Side-chain changes in a nanobody designed against a GIY-YIG nuclease

The target is a GIY-YIG nuclease family protein from the Bacteroidota/Chlorobiota group, possibly just one domain of it.

Target sequence: MNFVYVLKSQQDGKRYIGLTNNLEKRLRQHNSGKVKSTKNRRPFSLVYYEEFEDRSEAAQREKFFKTGKGREFLNNKLMVL

Starting nanobody, numbered sequentially along the chain: QVQLQESGGGLVQAGGSLRLSCTTSGLTRSFVAVSWFRQAPGEEREFVGAIRLIGGYTDYADSVKGRFTISRDNAKNTFYLQMNSLKTEDTAVYYCAALRAGTRGDPEPEYYWGQGTQVTVSS

Folding the sequences together gives this model.
Amino acid sequence: MNFVYVLKSQQDGKRYIGLTNNLEKRLRQHNSGKVKSTKNRRPFSLVYYEEFEDRSEAAQREKFFKTGKGREFLNNKLMVL
Amino acid sequence: QVQLQESGGGLVQAGGSLRLSCTTSGLTRSFVAVSWFRQAPGEEREFVGAIRLIGGYTDYADSVKGRFTISRDNAKNTFYLQMNSLKTEDTAVYYCAALRAGTRGDPEPEYYWGQGTQVTVSS
Repeated sequence: MNFVYVLKSQQDGKRYIGLTNNLEKRLRQHNSGKVKSTKNRRPFSLVYYEEFEDRSEAAQREKFFKTGKGREFLNNKLMVL
Repeated sequence: QVQLQESGGGLVQAGGSLRLSCTTSGLTRSFVAVSWFRQAPGEEREFVGAIRLIGGYTDYADSVKGRFTISRDNAKNTFYLQMNSLKTEDTAVYYCAALRAGTRGDPEPEYYWGQGTQVTVSS
């Protein structure tokens, strides 16, 4: 199972978008400082994710969330999160 | 199918406290948050706060920050909204809602709502 996930940094309020097969483990990795690109932005909350059987579909969804339309979608859905 | 039921509303004097409960069933792994909203007469429904189902982080609207606290009792499948230092402006119907993320069979995210509980704060 593949997850496209959205984190929110409690330091800067900005998002991070990624892929994983284990949400709980990946959140722990980010918050324990094991991910170099996010180490200085800790802590993170997991604010949204979507589940996919097909890795190719998950990769395309991750790409979508990184576009202007994807950001607009997340803003509308995550406005109240 | 997910169900949410609020309880604990009532009449309380300004400065007082009240705890609302949201009893849930059917929260699958595809659910990402439980949120509280409120709606006063003639107004749009407004966000109060949320708890993330993975990681447990909480978030609050500025108008309630420092006065309201969300917590969870996993054994009872229940979420709480502890409301302290209540003001007449807090008078509203309070709703709990669960956000389901998109899934393989149902790709559109969706909120599922309880029926609401009335909170009335008198001066």

Nothing here was measured in an experiment; all structures and binding effects are computational predictions.

1. A101F+P109Y seemed, in the prediction, to hurt binding badly. In the nanobody's CDR3, Ala101 had rested against target Tyr48, and Pro109 against target Tyr48, Phe73 and Lys77. The mutant could not be placed reliably, perhaps because two large rings crowded a site suited to compact residues. The starting design remained the baseline.

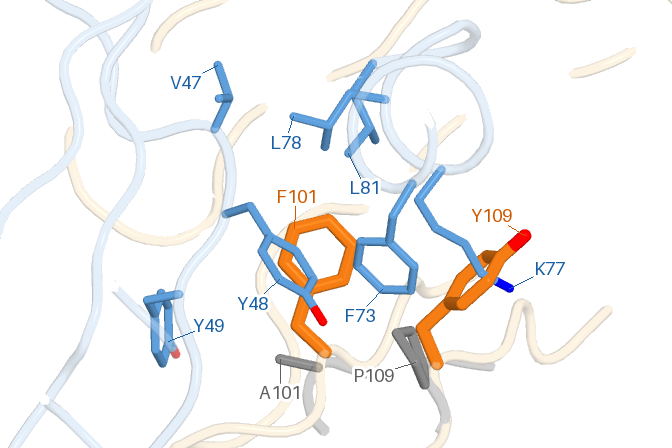
A101F+P109Y laid onto the earlier pose near target Tyr48, Phe73 and Lys77, with old side chains gray, new ones orange and target residues blue. The close-ups each come from a single predicted structure, whose polar contacts are dashed; only those that persist from model to model count as bonds in the text.

2. R29Y+R52E+R104K was a large predicted step backward from the baseline. In the nanobody, Arg29 (CDR1) had made a backbone hydrogen bond to target Tyr49, Arg52 (CDR2) had touched target Val47, and Arg104 (CDR3) had formed a salt bridge with target Glu53. No dependable pose emerged, and the mutant was dropped. A carboxylate beside the nonpolar valine was one possible cause.

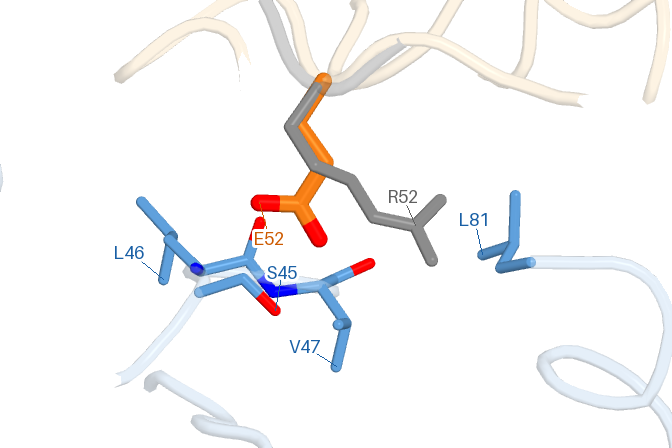
R52E laid onto the earlier pose near target Ser45, Leu46 and Val47.

3. With Y57L+D59G in CDR2, the nanobody was expected to bind much less strongly. Its Tyr57 had lain against target Gln10, Phe44 and Ser45, and its Asp59 had paired with target Lys8. Removing both the ring and the charge may have cost too much, though the binding mode was too uncertain to tell. Neither change was kept.

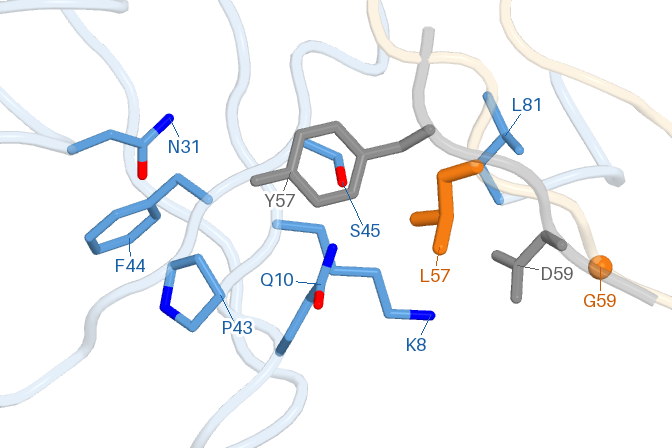
Y57L+D59G near target Lys8, Gln10, Phe44 and Ser45.

4. R52Y+Y57N+D106L seemed to help predicted binding greatly. In CDR2, Tyr52 spread along target Ser45, Leu46 and Val47, where arginine had reached only Val47, while Asn57 kept just the Ser45 contact. CDR3 position 106 had no consistent contact before or after. A flat ring covering that target strand was a plausible source of the gain, but the changes came together, and all three entered the baseline.

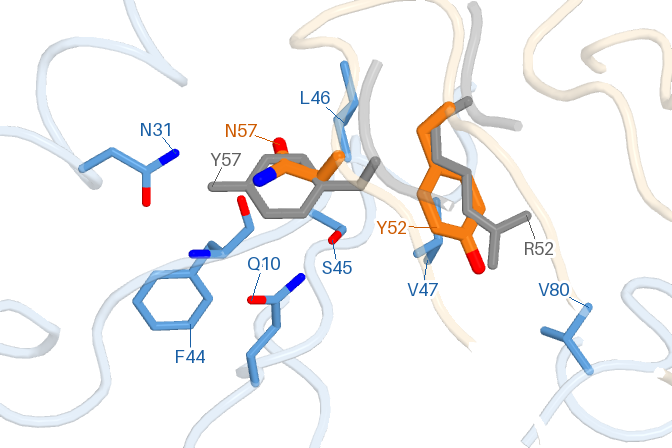
R52Y+Y57N near target Gln10, Phe44, Ser45, Leu46 and Val47.

5. In terms of predicted binding, N57Y+G102I+P109A fell far below the baseline and was discarded. Nanobody Asn57 had touched target Ser45, and Pro109 target Tyr48, Phe73 and Lys77. In CDR3, Gly102 had used its backbone to hydrogen-bond with target Tyr48, Tyr49 and Glu51. A branched isoleucine might have disturbed that arrangement, and losing proline might have loosened the loop, but there was no trustworthy pose to check.

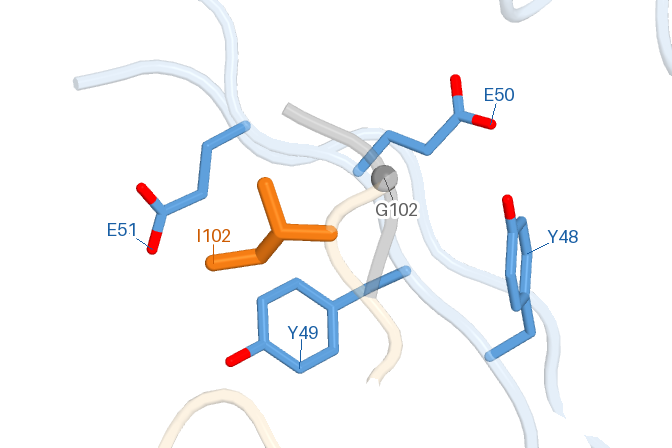
G102I near target Tyr48, Tyr49, Glu50 and Glu51.

6. Given R29S+Y52L, the nanobody was predicted to bind far more weakly, so the baseline stood. Its Arg29 had made a backbone hydrogen bond to target Tyr49, and its Tyr52 had covered target Ser45 through Val47. The mutant found no convincing placement. Leucine may have been too short to replace the ring, though this was also the second unsuccessful mutant lacking Arg29.

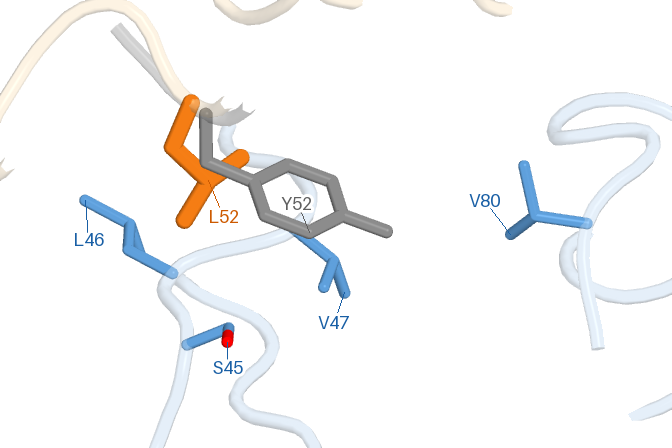
Y52L laid onto the earlier pose near target Ser45, Leu46 and Val47.

7. G55D+T103I appeared to hurt binding in the model and was not kept. CDR2 Gly55 had only grazed target Leu27, whereas aspartate touched target Ser45 and hydrogen-bonded to the Leu46 backbone. CDR3 Ile103 made firmer contact with target Glu51, and nanobody Asn57 gained a hydrogen bond to Ser45. However, nanobody Tyr52 lost target Leu46, and Ile54 lost target Leu23 and Glu24. The new polar contacts apparently did not repay the lost packing.

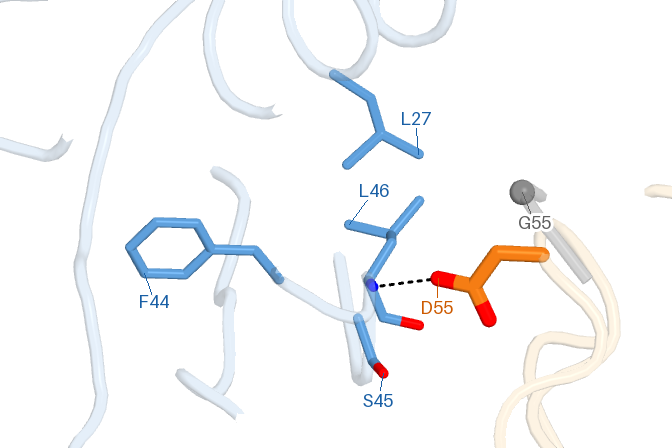
G55D near target Leu27, Ser45 and Leu46.

8. S30T+G102Y+Y111F was neither a gain nor a loss in predicted binding, and the baseline stayed. CDR1 position 30 gave up a faint contact with target Tyr49. Nanobody Tyr102 kept the backbone hydrogen bond to target Tyr48 and leaned on Glu50, but lacked glycine's bonds to Tyr49 and Glu51. CDR3 Phe111, having no hydroxyl, lost the bond to the target's Leu78 backbone and shifted from Leu78 and Met79 to Val80. Position 102 evidently had room for a large side chain.

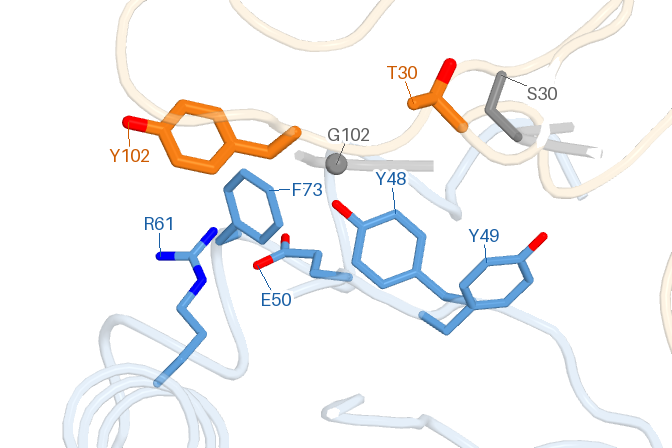
S30T+G102Y near target Tyr48, Tyr49, Glu50 and Arg61.

9. Carrying G102D+P107S, the nanobody was expected to bind much less tightly, and both changes were rejected. Its Asp102 lost glycine's backbone bonds and sat close to target Glu50, where the like charges probably repelled. CDR3 position 107 had no lasting contact either way. Elsewhere, nanobody Val32 and Pro109 came off target Tyr48, and Glu108 lost its salt bridge to target Lys77, although Glu110 now touched that lysine.

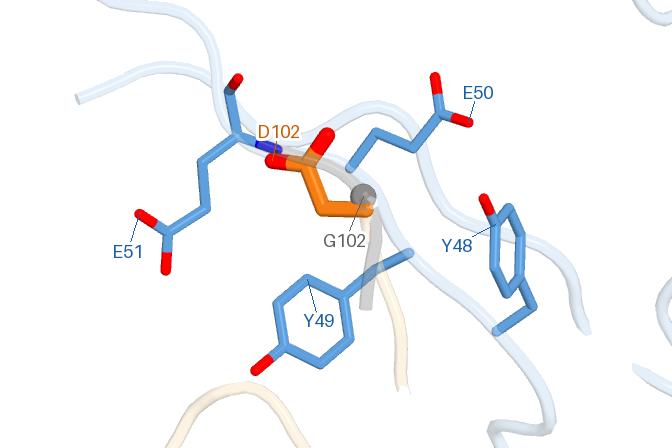
G102D near target Tyr48, Glu50 and Glu51.

10. N57Y+L99F looked very harmful to predicted binding and was set aside. Nanobody Tyr57 extended from target Ser45 to Gln10, Pro43 and Phe44, and CDR3 Phe99 pressed against target Tyr48 and Leu78, which leucine had only brushed. Yet nanobody Gly102 lost its hydrogen bond to Tyr48, and Glu108 its salt bridge to target Lys77. The added bulk may have shifted CDR3, although neither ring could be singled out.

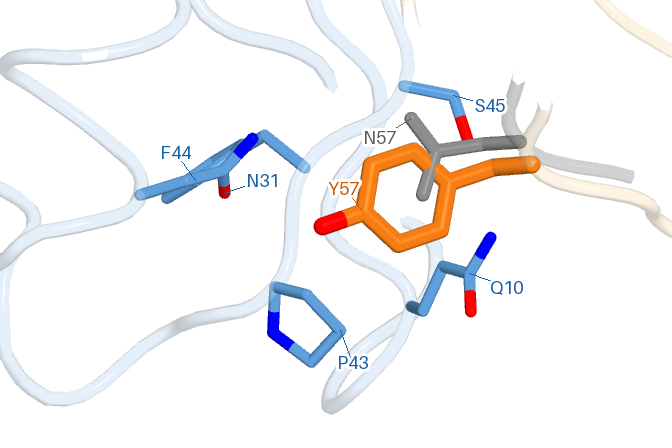
N57Y near target Gln10, Pro43, Phe44 and Ser45.

11. For modelled binding, G55N+T58I in CDR2 was a major setback, leaving the baseline unchanged. Nanobody Gly55 had just skimmed target Leu27, and Thr58 had made a backbone hydrogen bond to target Gln10. The mutant had no well-defined pose. Glycine allows backbone angles that most residues find costly, so the loop may have depended on it.

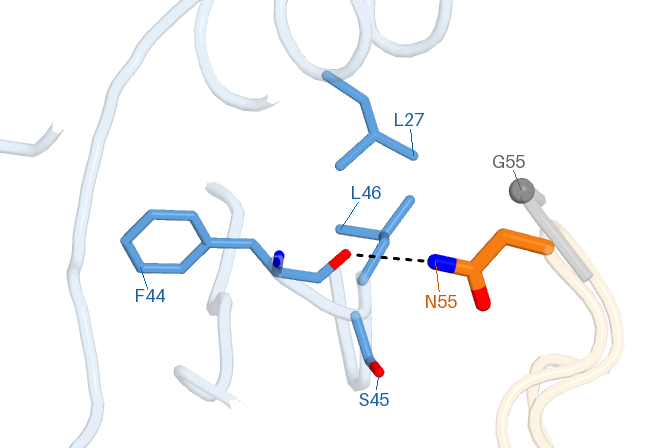
G55N near target Leu27, Phe44, Ser45 and Leu46.

12. With G102N+T103G+Y111F, the nanobody was predicted to bind less strongly, and the mutant was dropped. Its Asn102 traded glycine's backbone bonds for glancing contact with target Tyr48 through Glu50, while position 103 stayed marginal at target Glu51. Nanobody Phe111 again moved to target Val80, and Val32 lost target Tyr48. Since mutant 8 had tolerated Phe111, the changes at 102 and 103 were the likelier cause.

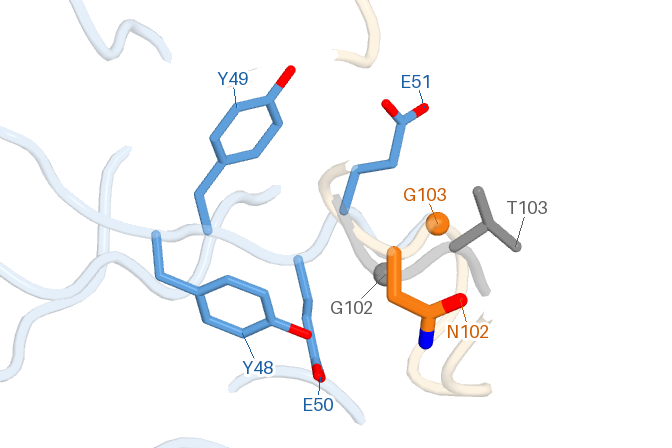
G102N+T103G near target Tyr48, Tyr49, Glu50 and Glu51.

13. L99F+G102R seemed to help binding in the prediction, and both joined the baseline. Nanobody Phe99 turned leucine's weak contacts into packing against target Tyr48, Lys77 and Leu78. Arg102 gave up glycine's bonds to target Tyr49 and Glu51, but kept the one to Tyr48 and reached Glu50 and Arg61. Its positive charge plausibly suited Glu50 despite the nearby arginine. Phe99 had also appeared in mutant 10, so either Tyr57 had been the trouble there or the ring needed Arg102 alongside it.

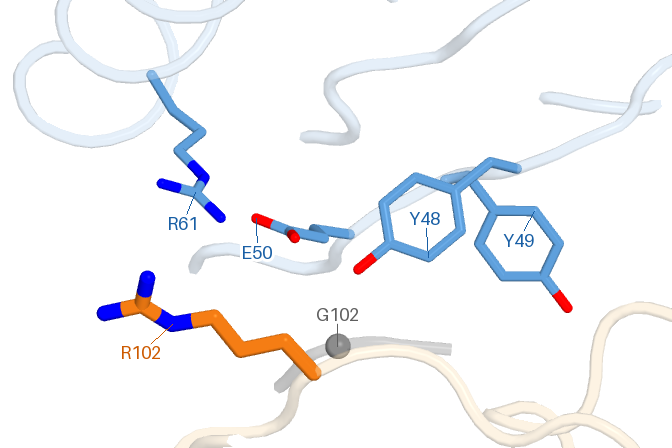
G102R near target Tyr48, Glu50 and Arg61.

14. G55N+P109A+Y111R was computed to be a long way behind the new baseline. Nanobody Gly55 had sat near target Leu27, Pro109 against target Tyr48, Phe73 and Lys77, and Tyr111 against target Met79, hydrogen-bonding to its backbone. The discarded mutant could not be positioned with confidence. It repeated two changes from earlier losing mutants and put a charge by a nonpolar patch, so any of the three could have contributed.

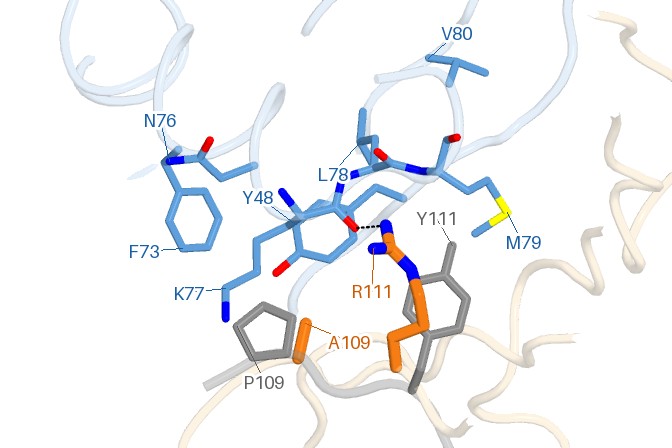
P109A+Y111R near target Tyr48, Phe73, Lys77 and Met79.

15. After Y52R+F99L+R102G, which restored three starting residues, the nanobody was expected to bind far less strongly. Its Arg52 reached only target Val47, Leu99 had no stable contact, and Gly102 kept the bond to target Tyr48 but left Glu50 and Arg61. Salt bridges from nanobody Asp59 to target Lys8 and from Arg104 to target Glu53 also disappeared. This supported keeping Tyr52, Phe99 and Arg102 as a group.

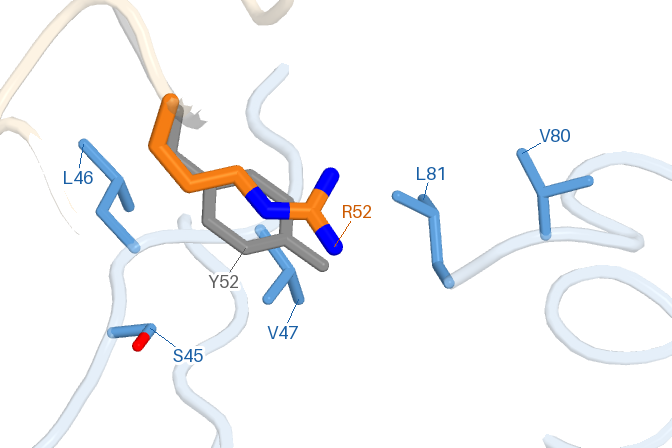
Y52R near target Ser45, Leu46 and Val47.

16. A50Q+G105T+E108D appeared to improve predicted binding, and all three were carried into the baseline. CDR2 Gln50 only brushed target Val80, as alanine had, and CDR3 position 105 still made no regular contact. The shorter Asp108 in CDR3 lost glutamate's salt bridge to target Lys77. Nanobody Tyr52 also lost target Leu46, and Asp59 its pairing with target Lys8. The contacts did not explain this gain.

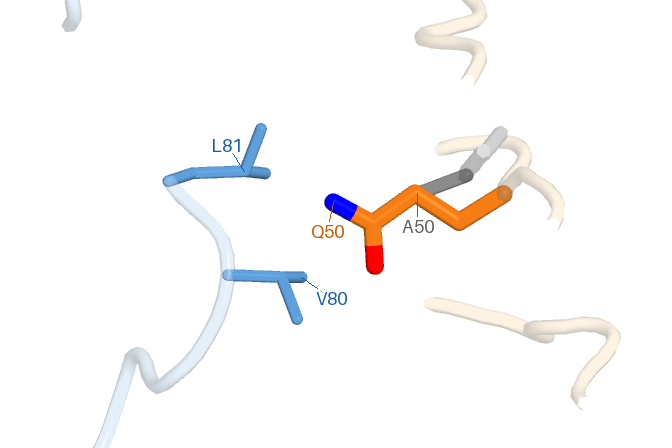
A50Q near target Val80 and Leu81.

17. G55R+N57R+P109S was a steep predicted drop from the baseline and was not retained. Nanobody Gly55 had been close to target Leu27, Asn57 had touched target Ser45, and Pro109 had met target Phe73 and Lys77. No reliable complex emerged. Two long, positive side chains may have crowded CDR2, while serine offered neither proline's rigidity nor its nonpolar surface.

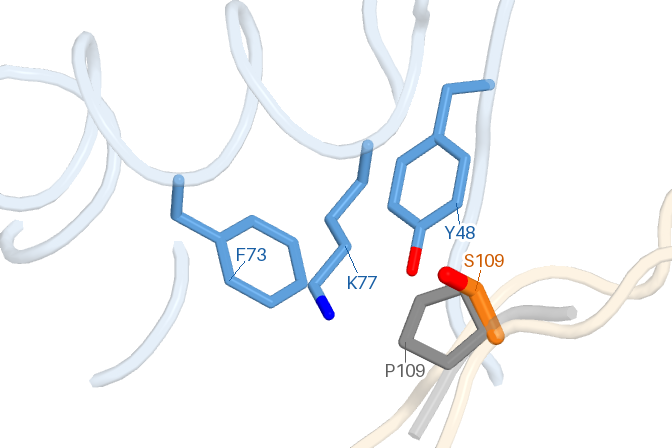
P109S laid onto the earlier pose near target Tyr48, Phe73 and Lys77.

18. With Y52F+G55W, modelled binding was much weaker, and the baseline held. Nanobody Phe52 kept target Val47 but lost tyrosine's contact with Ser45. Trp55 reached target Glu24, Leu27 and Arg28, far more than glycine had. Meanwhile nanobody Ile54 lost Glu24, Val32 lost target Tyr48, and Arg102 lost its hydrogen bond to Tyr48. The bulky indole may have gained its contacts by pushing the nanobody out of position.

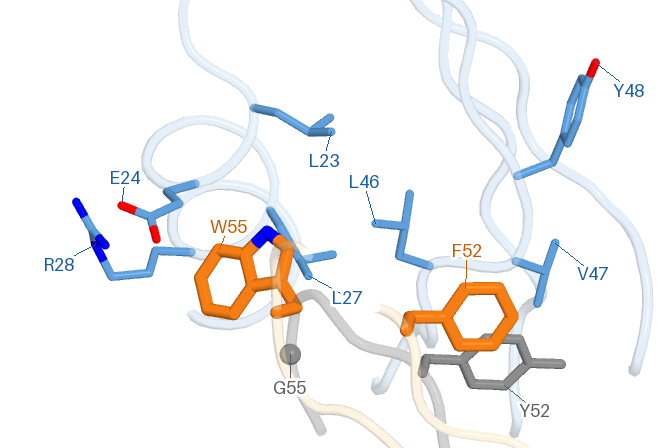
Y52F+G55W near target Glu24, Leu27, Arg28 and Val47.

19. I54Y+A101T seemed to hurt predicted binding severely and was rejected. CDR2 Ile54 had nestled among target Leu23, Glu24, Leu46 and Tyr49, whereas tyrosine kept only Leu46, suggesting a poor fit. Nanobody Thr101 held alanine's contact with target Tyr48 and added a hydrogen bond to the Tyr49 backbone, but Phe31 and Arg102 lost their backbone bonds to Tyr49 and Tyr48, respectively. New contacts from nanobody Asn57 and Asp59 to target Gln10 and Lys8 did not appear to compensate.

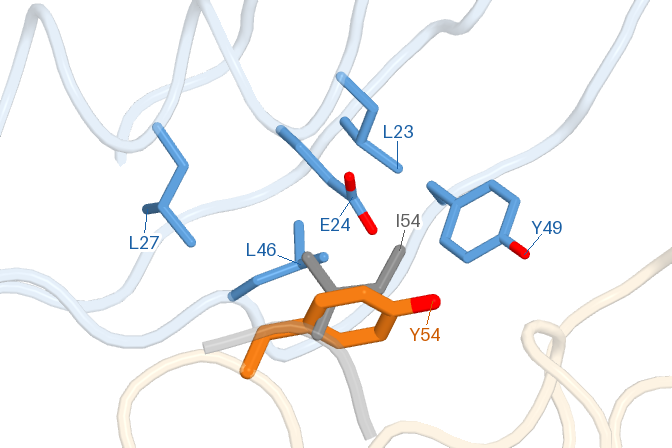
I54Y near target Leu23, Glu24, Leu46 and Tyr49.

The best design was mutant 16, carrying A50Q+R52Y+Y57N+L99F+G102R+G105T+D106L+E108D. Its interface was modelled with confidence, and it was predicted to bind far better than the start.

Final sequence: QVQLQESGGGLVQAGGSLRLSCTTSGLTRSFVAVSWFRQAPGEEREFVGQIYLIGGNTDYADSVKGRFTISRDNAKNTFYLQMNSLKTEDTAVYYCAAFRARTRTLPDPEYYWGQGTQVTVSS

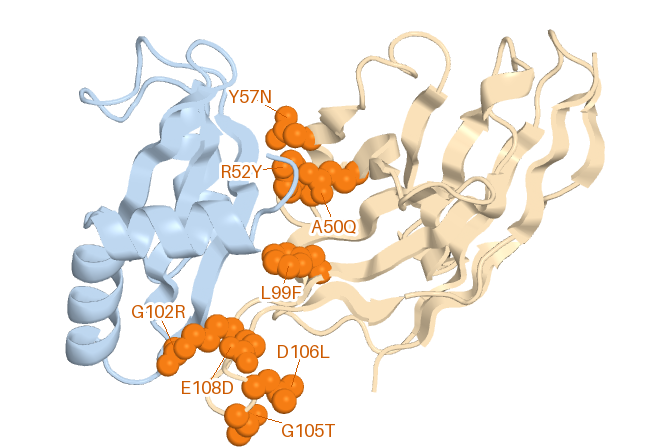
The whole final complex, with the target pale blue, the nanobody pale orange and side chains that differ from the start as orange spheres.

The predictions favored a binder that covered the target's strand from Ser45 to Glu50, especially Tyr48 and Tyr49. On the nanobody, that meant backbone hydrogen bonds from Arg29, Phe31 and Arg102, compact side chains at Val32 and Ala101, and tyrosine at 52 with the smaller asparagine at 57. Ile54 supplied a branched nonpolar group between that strand and the target helix carrying Leu23 and Glu24. Toward the target's C-terminus, the models favored Phe99 against Tyr48, Lys77 and Leu78, Pro109 against Phe73 and Lys77, and aromatic rings at 37, 47 and 111 against Met79 and Val80. Positive charge suited two spots in the final model, where nanobody Arg102 paired with target Glu50 and Arg29 with target Glu24.

The predictions argued against an acid at nanobody position 102, a bulky ring at 54, and replacing Gly55 or Pro109, although every mutant carried several changes, so these are inferences. They also argued against adding contacts that displaced the existing hold on target Tyr48 and Tyr49.